The target was the Rop family plasmid primer RNA-binding protein from Enterobacteriaceae.

Target sequence: MTRQESAALNMAKFIRAQTLLLLERLEQMDLDEAAGCCEHLHYQAEALYAMLNAQIGEENACKSVNGCAIQCAAVRRGRGVGA

Starting antibody Fv, each chain numbered sequentially: VH: QVQLVQSGAEVKKPGASVKVSCKASGYTFTSYGMSWVRQAPGQGLEWMGVIRKDGSTEYAQKLQGRVTMTTDTSTSTAYMELRSLRSDDTAVYYCARFRVYRINVWGQGTTVTVSS VL: DIQMTQSPSSLSASVGDRVTITCRASEDIGYYLSWYQQKPGKAPKLLIYAAEKLYTGVPSRFSGSGSGTDFTLTISSLQPEDFATYYCQQYSSGYTFGQGTKLEIK

In silico complex, binder last:
Amino acid sequence: MTRQESAALNMAKFIRAQTLLLLERLEQMDLDEAAGCCEHLHYQAEALYAMLNAQIGEENACKSVNGCAIQCAAVRRGRGVGA
Amino acid sequence: QVQLVQSGAEVKKPGASVKVSCKASGYTFTSYGMSWVRQAPGQGLEWMGVIRKDGSTEYAQKLQGRVTMTTDTSTSTAYMELRSLRSDDTAVYYCARFRVYRINVWGQGTTVTVSS
Amino acid sequence: DIQMTQSPSSLSASVGDRVTITCRASEDIGYYLSWYQQKPGKAPKLLIYAAEKLYTGVPSRFSGSGSGTDFTLTISSLQPEDFATYYCQQYSSGYTFGQGTKLEIK
Repeated sequence: MTRQESAALNMAKFIRAQTLLLLERLEQMDLDEAAGCCEHLHYQAEALYAMLNAQIGEENACKSVNGCAIQCAAVRRGRGVGA
Repeated sequence: QVQLVQSGAEVKKPGASVKVSCKASGYTFTSYGMSWVRQAPGQGLEWMGVIRKDGSTEYAQKLQGRVTMTTDTSTSTAYMELRSLRSDDTAVYYCARFRVYRINVWGQGTTVTVSS
Repeated sequence: DIQMTQSPSSLSASVGDRVTITCRASEDIGYYLSWYQQKPGKAPKLLIYAAEKLYTGVPSRFSGSGSGTDFTLTISSLQPEDFATYYCQQYSSGYTFGQGTKLEIK
């Protein structure tokens, strides 16, 4: 994995993490419309990370352990349906 | 103030049904899902199922066919009905609000006792 | 479907100890794991979500780590109020809990 690829994956992870933290904060502030927008943004950040990880990190992160490569791309698994 | 208030304790005989209510207040009810979790005396937490904000449901395999989860948005109330009760259904039943990985508000619990 | 196995089932520790509780998933669940604390007669409380994110208001002595199948909850310096049962929960497929770990304080 190149330095640019590693940096992109790390940036995508960071964005994913920040949207989740922001959502918690907006919920605690009772800013429901903004929280709804942030929830949607978080699902898009998850999808972006899954896309990048499948294309870039396939050799390092999604190797078929017990044939489970699909888990690296499962953005919506175990979550409620977002808006 | 976010709050989930559940209906009172119930005593049932084997074969009967129970319907537990969970009244929500202090937040926009339609923006969150509701999860149901039970705990038998002296035992761990057992996930029963969820009803998502879009009305879709997912139930634990063990309970499939015996449980129904619904909501009434006009009263901000979630319901869990468990049918064909058995003695091993004796437990405290919790409702809990969830959104994206977080179950952060729980009801006070409803004790359901199933005995002959 | 996904089985969650906690270790140990119970432990005793002294105030000030570092305590580690583990949770193992029967298949890869990514980072889709939360930790809960439950005191007798009370509803559970969320401690950690997304494997490592500390929920607001939870003391910083609690931390979570791991991804994939192996996860750890750590209490860096045990306090008397930490006497409780701790549960992990996966939300990758379904929402199953571990069997719990009872922490007793000497």

All structures and binding effects described here, however plausible, were predicted rather than measured.

## Candidate 1

The starting design, as the first template, received glutamate in place of heavy-chain Thr28, glutamine in place of light-chain Tyr32 and aspartate in place of light-chain Tyr55. On the target, Thr28 had rested against Asp32 and Tyr55 against Glu24, while Tyr32 had grazed Glu46, Val75 and Arg79.

The set was predicted to hurt binding and was dropped. No reliable pose emerged, but new carboxylates beside the target's Asp32 and Glu24 may have been repelled.

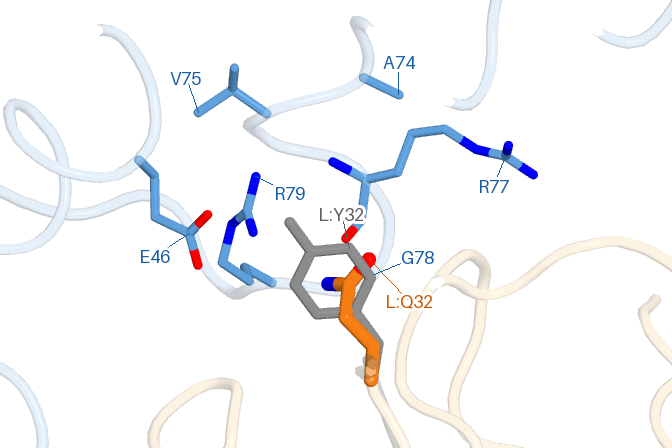
Glutamine in place of light-chain Tyr32, overlaid on the template's pose near target Glu46, Val75 and Arg79, with the old side chain gray, the new orange and the target's residues blue. Here and below, any dashes link polar atoms that lie close in one sampled model; some don't hold up in repeat predictions, and the text doesn't count them.

## Candidate 2

Arginine went in place of heavy-chain Tyr101 and histidine in place of heavy-chain Arg102. The tyrosine had touched target Leu20 and hydrogen-bonded to His42 and Glu46. The original arginine had engaged the target's Leu20 backbone, Glu24 and, through a salt bridge, Glu27.

Following these substitutions, the target was expected to be bound less well than by the template. The complex could not be placed confidently, and lost polar bonds were one possible cause.

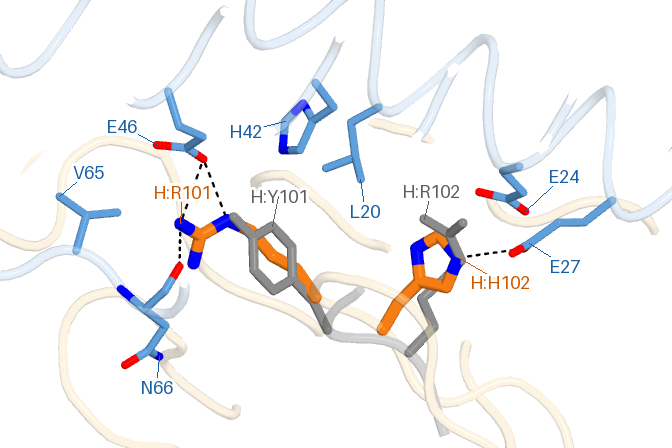
Arginine and histidine in place of heavy-chain Tyr101 and Arg102, with target Leu20, Glu27, His42 and Glu46.

## Candidate 3

This candidate had lysine in place of heavy-chain Arg99 and aspartate in place of light-chain Tyr95. Arg99 had formed salt bridges with target Glu27, Asp32 and Glu39, whereas Tyr95 had no lasting contact.

Together they compromised the modelled affinity, and the pose was uncertain. Lysine kept the charge, but perhaps could not span the acids as arginine's broad guanidinium group had.

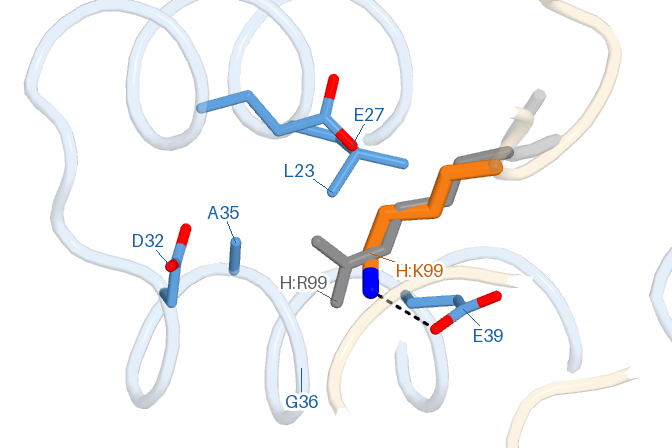
Lysine in place of heavy-chain Arg99, with target Glu27, Asp32 and Glu39.

## Candidate 4

The light chain took tryptophan in place of Tyr31 and aspartate in place of Ser93. The tyrosine had lain against target Arg16 and hydrogen-bonded to Glu46, and the serine had brushed target Arg77.

With both in place, the binder was predicted to bind about as well, so the template stayed. Tryptophan covered target Arg16 and Ala17, possibly offsetting the lost hydrogen bond. Aspartate only grazed target Asn66.

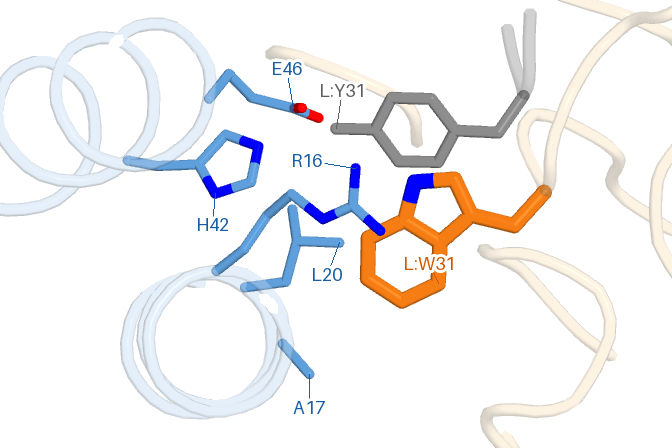
Tryptophan in place of light-chain Tyr31, with target Arg16, Ala17 and Glu46.

## Candidate 5

The heavy chain took lysine in place of Arg52, which had skimmed target Gly80, and phenylalanine in place of Tyr101, the partner of target Leu20, His42 and Glu46.

In the computations, binding was essentially unchanged, and neither substitution was kept. Lysine skimmed target Gly67. Phenylalanine lost the hydrogen bonds but still lay against target Leu20 and His42, suggesting that the ring mattered more than its hydroxyl.

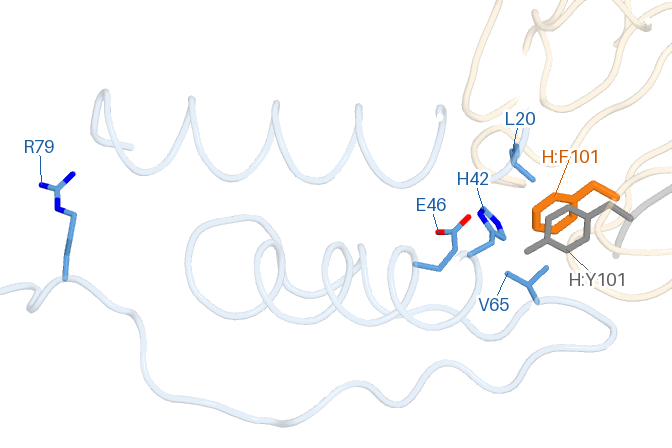
Phenylalanine in place of heavy-chain Tyr101, with target Leu20, His42 and Glu46.

## Candidate 6

Next came leucine in place of heavy-chain Arg102 and serine in place of light-chain Tyr31. The arginine had contacted target Leu20, Glu24 and Glu27, and the tyrosine target Arg16 and Glu46.

The pair was predicted to hurt binding severely. No dependable pose was available to inspect, though giving up a salt bridge and an aromatic contact together was a likely reason.

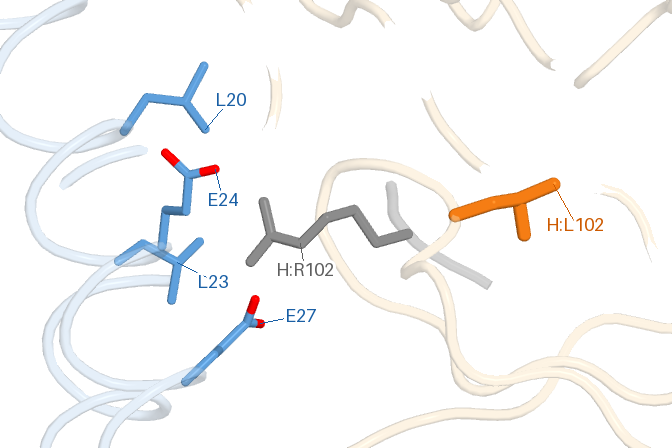
Leucine in place of heavy-chain Arg102, with target Leu20, Leu23, Glu24 and Glu27.

## Candidate 7

Alanine went in place of heavy-chain Val100 and leucine in place of light-chain Lys53. The valine had sat among target Leu23, Glu39, His42 and Tyr43, and the lysine against target Leu21.

After these changes, the target was expected to be bound better, and this candidate became the template. The pose shifted. Leucine lay across target Ala17, Leu20 and Leu21, alanine made only glancing contacts, and heavy-chain Arg102 gained packing against target Leu23 and a salt bridge to Glu24. Leucine probably suited the nonpolar patch and alanine may have let the loop resettle, but their contributions were not separated.

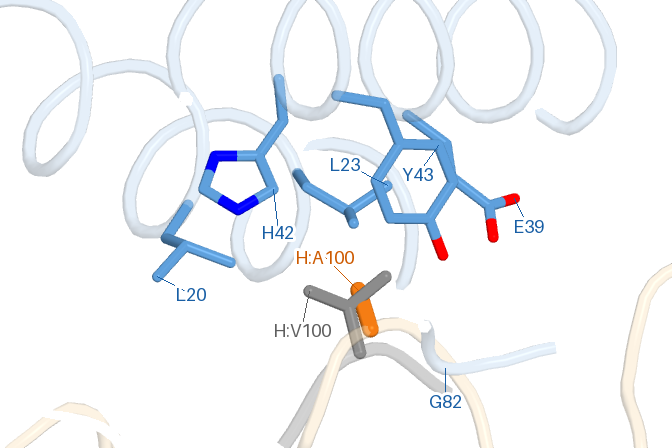
Alanine in place of heavy-chain Val100, with target Leu23, Glu39, His42 and Tyr43.

## Candidate 8

The heavy chain received lysine in place of Arg52 and leucine in place of Arg102. The first arginine had brushed target Val81 and Ala83. The second had bridged to target Glu24 and Glu27 and hydrogen-bonded to the Leu20 backbone.

These substitutions gave a far lower computed affinity. In a shifted pose, leucine touched target Leu23 and Glu24 without any of those polar bonds, and lysine had no steady partner. Since candidate 5 had tolerated the same lysine, losing heavy-chain Arg102 seemed the likelier cause.

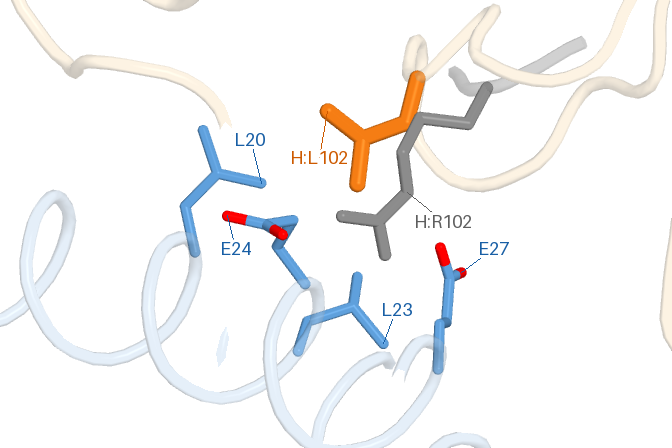
Leucine in place of heavy-chain Arg102, beside target Leu20, Leu23, Glu24 and Glu27.

## Candidate 9

The heavy chain took phenylalanine in place of Lys53, methionine in place of Arg99 and histidine in place of Tyr101. The lysine had paired with target Glu39, the arginine with target Glu27 and Glu39, and the tyrosine had contacted target Leu20, His42 and Glu46.

So altered, the binder was predicted to bind worse. The pose moved, phenylalanine found no stable contact, and histidine met target Asn66 instead. Methionine lay along target Leu23, Glu27, Ala35 and Glu39, but packing probably could not replace the lost salt bridges.

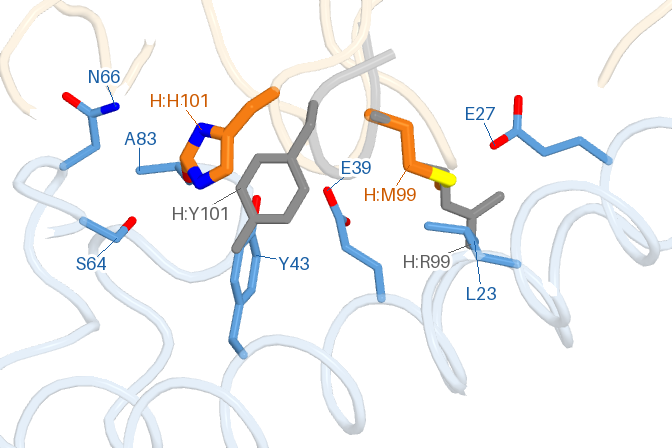
Methionine and histidine in place of heavy-chain Arg99 and Tyr101, with the old binder overlaid on the new pose near target Glu27, Glu39 and Asn66.

## Candidate 10

The light chain received lysine in place of Tyr32 and tyrosine in place of Ser92. In the template, the old tyrosine had touched and hydrogen-bonded to target Glu46, and the serine had shared a backbone hydrogen bond with target Gly80.

The calculations indicated stronger binding, and both substitutions were carried forward. Lysine formed a salt bridge with target Glu46, while the new tyrosine held no steady contact. The charge pair was the more plausible explanation, though it was not tested alone.

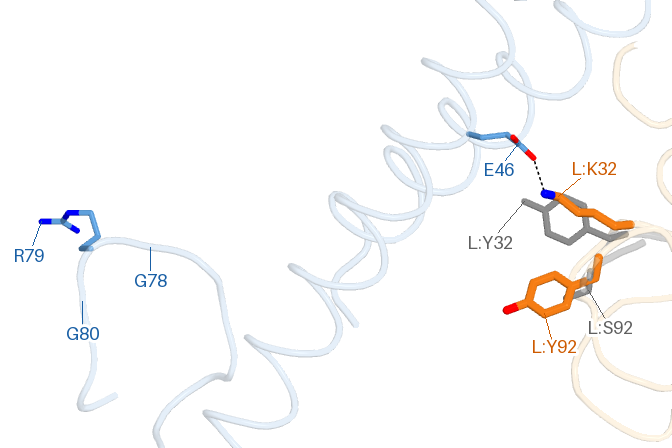
Lysine and tyrosine in place of light-chain Tyr32 and Ser92, with target Glu46, Arg79 and Gly80.

## Candidate 11

Tyrosines went in place of heavy-chain Phe98 and Ile103, neither of which had held a steady target contact. Asparagine went in place of light-chain Leu53, which had covered target Ala17, Leu20 and Leu21.

The combination hurt predicted binding. Neither tyrosine engaged the target, asparagine reached only Leu21 of the patch, and some heavy-chain bonds to target Glu27 and Asp32 disappeared. A polar amide probably suited the nonpolar patch poorly, and the tyrosines may also have disturbed their loop.

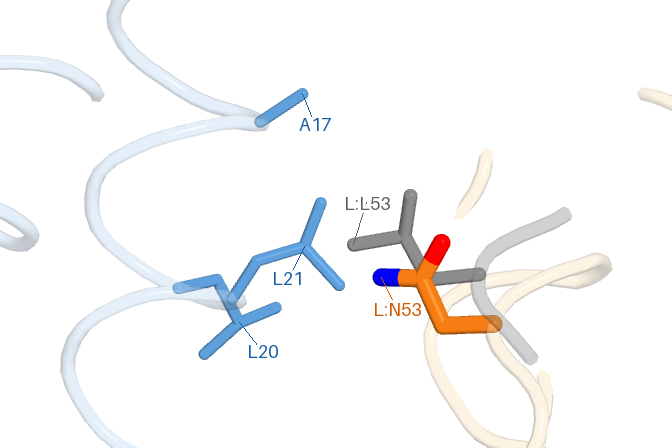
Asparagine in place of light-chain Leu53, with target Ala17, Leu20 and Leu21.

## Candidate 12

The light chain took serine in place of Gly30, arginine in place of Tyr55 and leucine in place of Tyr91. Of these, only Tyr55 had made a steady contact, against target Glu24.

Following the substitutions, the target was expected to be bound more tightly, and this became the template. Serine, arginine and leucine merely grazed target Arg16, Glu24 and Gly80, respectively, and heavy-chain Arg99 lost a salt bridge to target Asp32. The contacts did not explain the gain, although positive charge near an acidic surface might have helped.

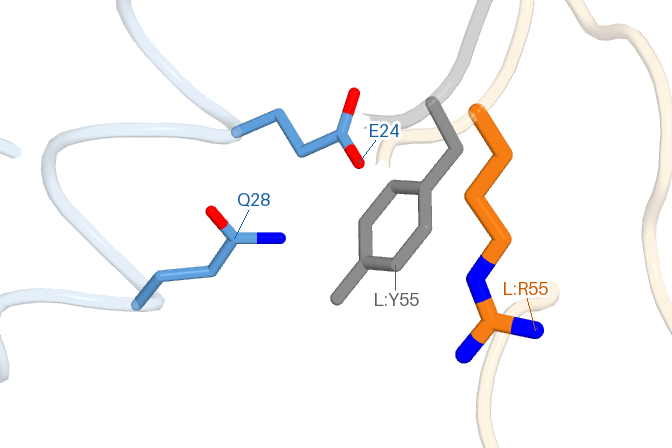
Arginine in place of light-chain Tyr55, with target Glu24 and Gln28.

## Candidate 13

This candidate had methionine in place of heavy-chain Ser31 and asparagine in place of light-chain Lys32. The serine had hydrogen-bonded to target Asp32, and the lysine had paired with target Glu46.

Introduced together, they lowered the modelled affinity. Methionine only brushed target Asp32 and Gly36, and asparagine scarcely reached target Glu46. Either lost polar bond could have accounted for the decline.

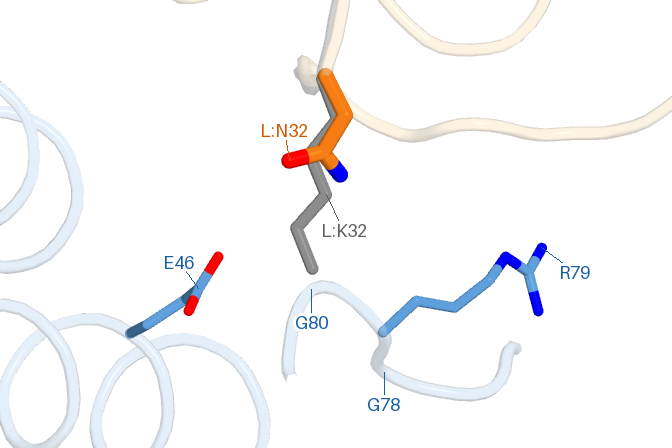
Asparagine in place of light-chain Lys32, with target Glu46 and Arg79.

## Candidate 14

The light chain received isoleucine in place of Thr56 and phenylalanine in place of Leu91. The threonine had hydrogen-bonded to target Glu24 through both backbone and side chain and had touched Gln28. The leucine had skimmed target Gly80.

With these in place, predicted binding was about the same, and the template was retained. Isoleucine kept the backbone bond and lay against target Glu24, Arg25 and Gln28, perhaps compensating for the missing hydroxyl. Phenylalanine likewise only skimmed target Gly80.

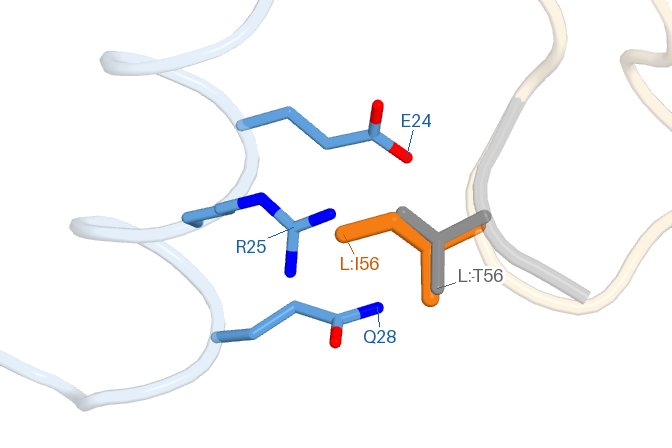
Isoleucine in place of light-chain Thr56, with target Glu24, Arg25 and Gln28.

## Candidate 15

Tyrosine went in place of heavy-chain Arg52 and serine in place of light-chain Tyr92. Both old residues had made only faint contact with the target's tail, between Arg79 and Ala83.

Computed binding was roughly unchanged, and neither was adopted. The new residues had no lasting contacts, so both positions appeared peripheral. That fitted light-chain Lys32 being the useful part of candidate 10.

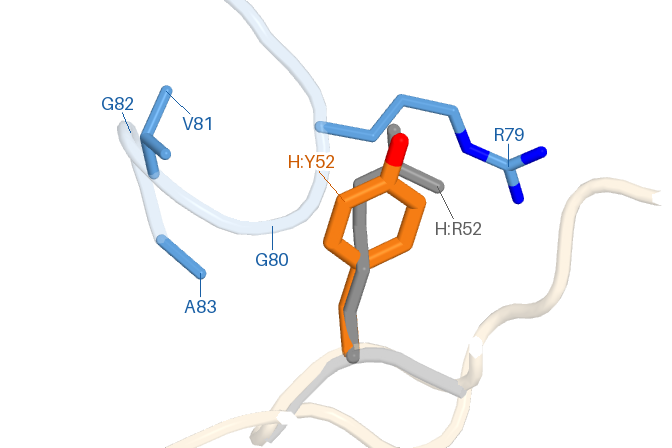
Tyrosine in place of heavy-chain Arg52, with target Arg79 through Ala83.

## Candidate 16

The heavy chain took leucine in place of Tyr101 and phenylalanine in place of Arg102. The tyrosine had nestled among target Tyr43, Gly80 and Val81 and hydrogen-bonded to Glu46. The arginine had touched target Glu24 and bridged to Glu27.

This pair was predicted to impair binding. Leucine only grazed target Leu20, while phenylalanine spread over target Leu20, Leu23, Glu24 and Glu27. Heavy-chain Arg97 and Arg99 gained salt bridges to target Glu27 and Asp32, respectively, but these gains apparently did not repay the losses.

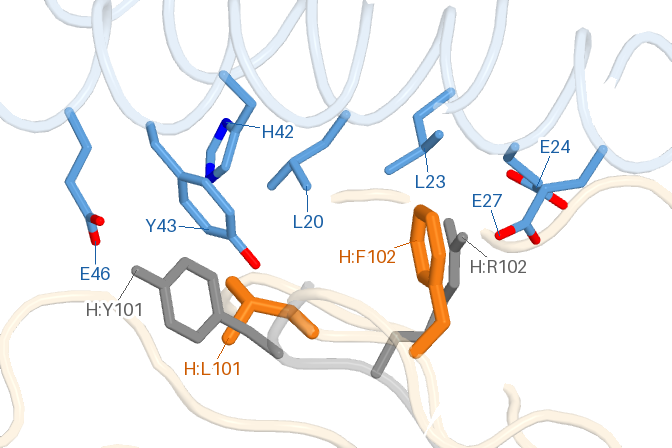
Leucine and phenylalanine in place of heavy-chain Tyr101 and Arg102, with target Leu20, Glu27, Tyr43 and Glu46.

## Candidate 17

Proline went in place of heavy-chain Ser31, histidine in place of heavy-chain Tyr32 and arginine in place of light-chain Tyr31. The first two positions had hydrogen-bonded to target Asp32 and Glu27, respectively. The light-chain tyrosine had rested on target Arg16 and bonded to His42 and Glu46.

After these substitutions, the target was expected to be bound more weakly. All those hydrogen bonds vanished, and the new arginine sat close to target Arg16, where like charges probably repelled.

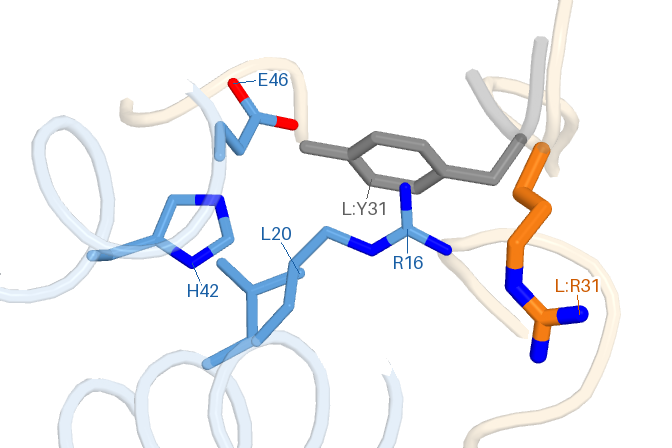
Arginine in place of light-chain Tyr31, with target Arg16, His42 and Glu46.

## The resulting design

Candidate 12 was the best overall: VH: QVQLVQSGAEVKKPGASVKVSCKASGYTFTSYGMSWVRQAPGQGLEWMGVIRKDGSTEYAQKLQGRVTMTTDTSTSTAYMELRSLRSDDTAVYYCARFRAYRINVWGQGTTVTVSS VL: DIQMTQSPSSLSASVGDRVTITCRASEDISYKLSWYQQKPGKAPKLLIYAAELLRTGVPSRFSGSGSGTDFTLTISSLQPEDFATYYCQQLYSGYTFGQGTKLEIK

It carried heavy-chain Ala100 and light-chain Ser30, Lys32, Leu53, Arg55, Leu91 and Tyr92. Its predicted binding was far better than the starting design's, and its interface was modelled with confidence.

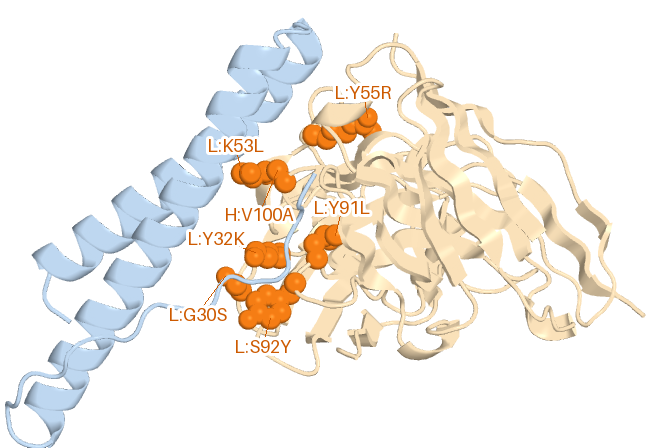
The whole final complex, with the target pale blue, the binder pale orange and side chains that differ from the start as orange spheres.

## What the predictions favored

The predictions favored positive side chains facing the acids on the target's helices: heavy-chain Lys53, Arg99 and Arg102 around target Glu27 and Glu39, and light-chain Lys32 at target Glu46. Hydroxyl-bearing residues supported them, with heavy-chain Ser31 and Tyr32 bonding to target Asp32 and Glu27, and light-chain Tyr49 and Thr56 to target Glu24, although isoleucine was tolerated for that threonine.

They also favored a large aromatic ring at heavy-chain 101 (tyrosine or phenylalanine) and light-chain 31 (tyrosine or tryptophan). A nonpolar residue at light-chain 53, over target Ala17, Leu20 and Leu21, did well together with a small one at heavy-chain 100.

Because substitutions always came in groups, these preferences remained inferences. The changes to avoid appeared to be replacing the salt-bridging residues, even with well-packed hydrophobic ones, giving up those large rings, putting a polar group on the nonpolar patch, and placing acids near target Glu24 and Asp32 or a positive charge beside target Arg16.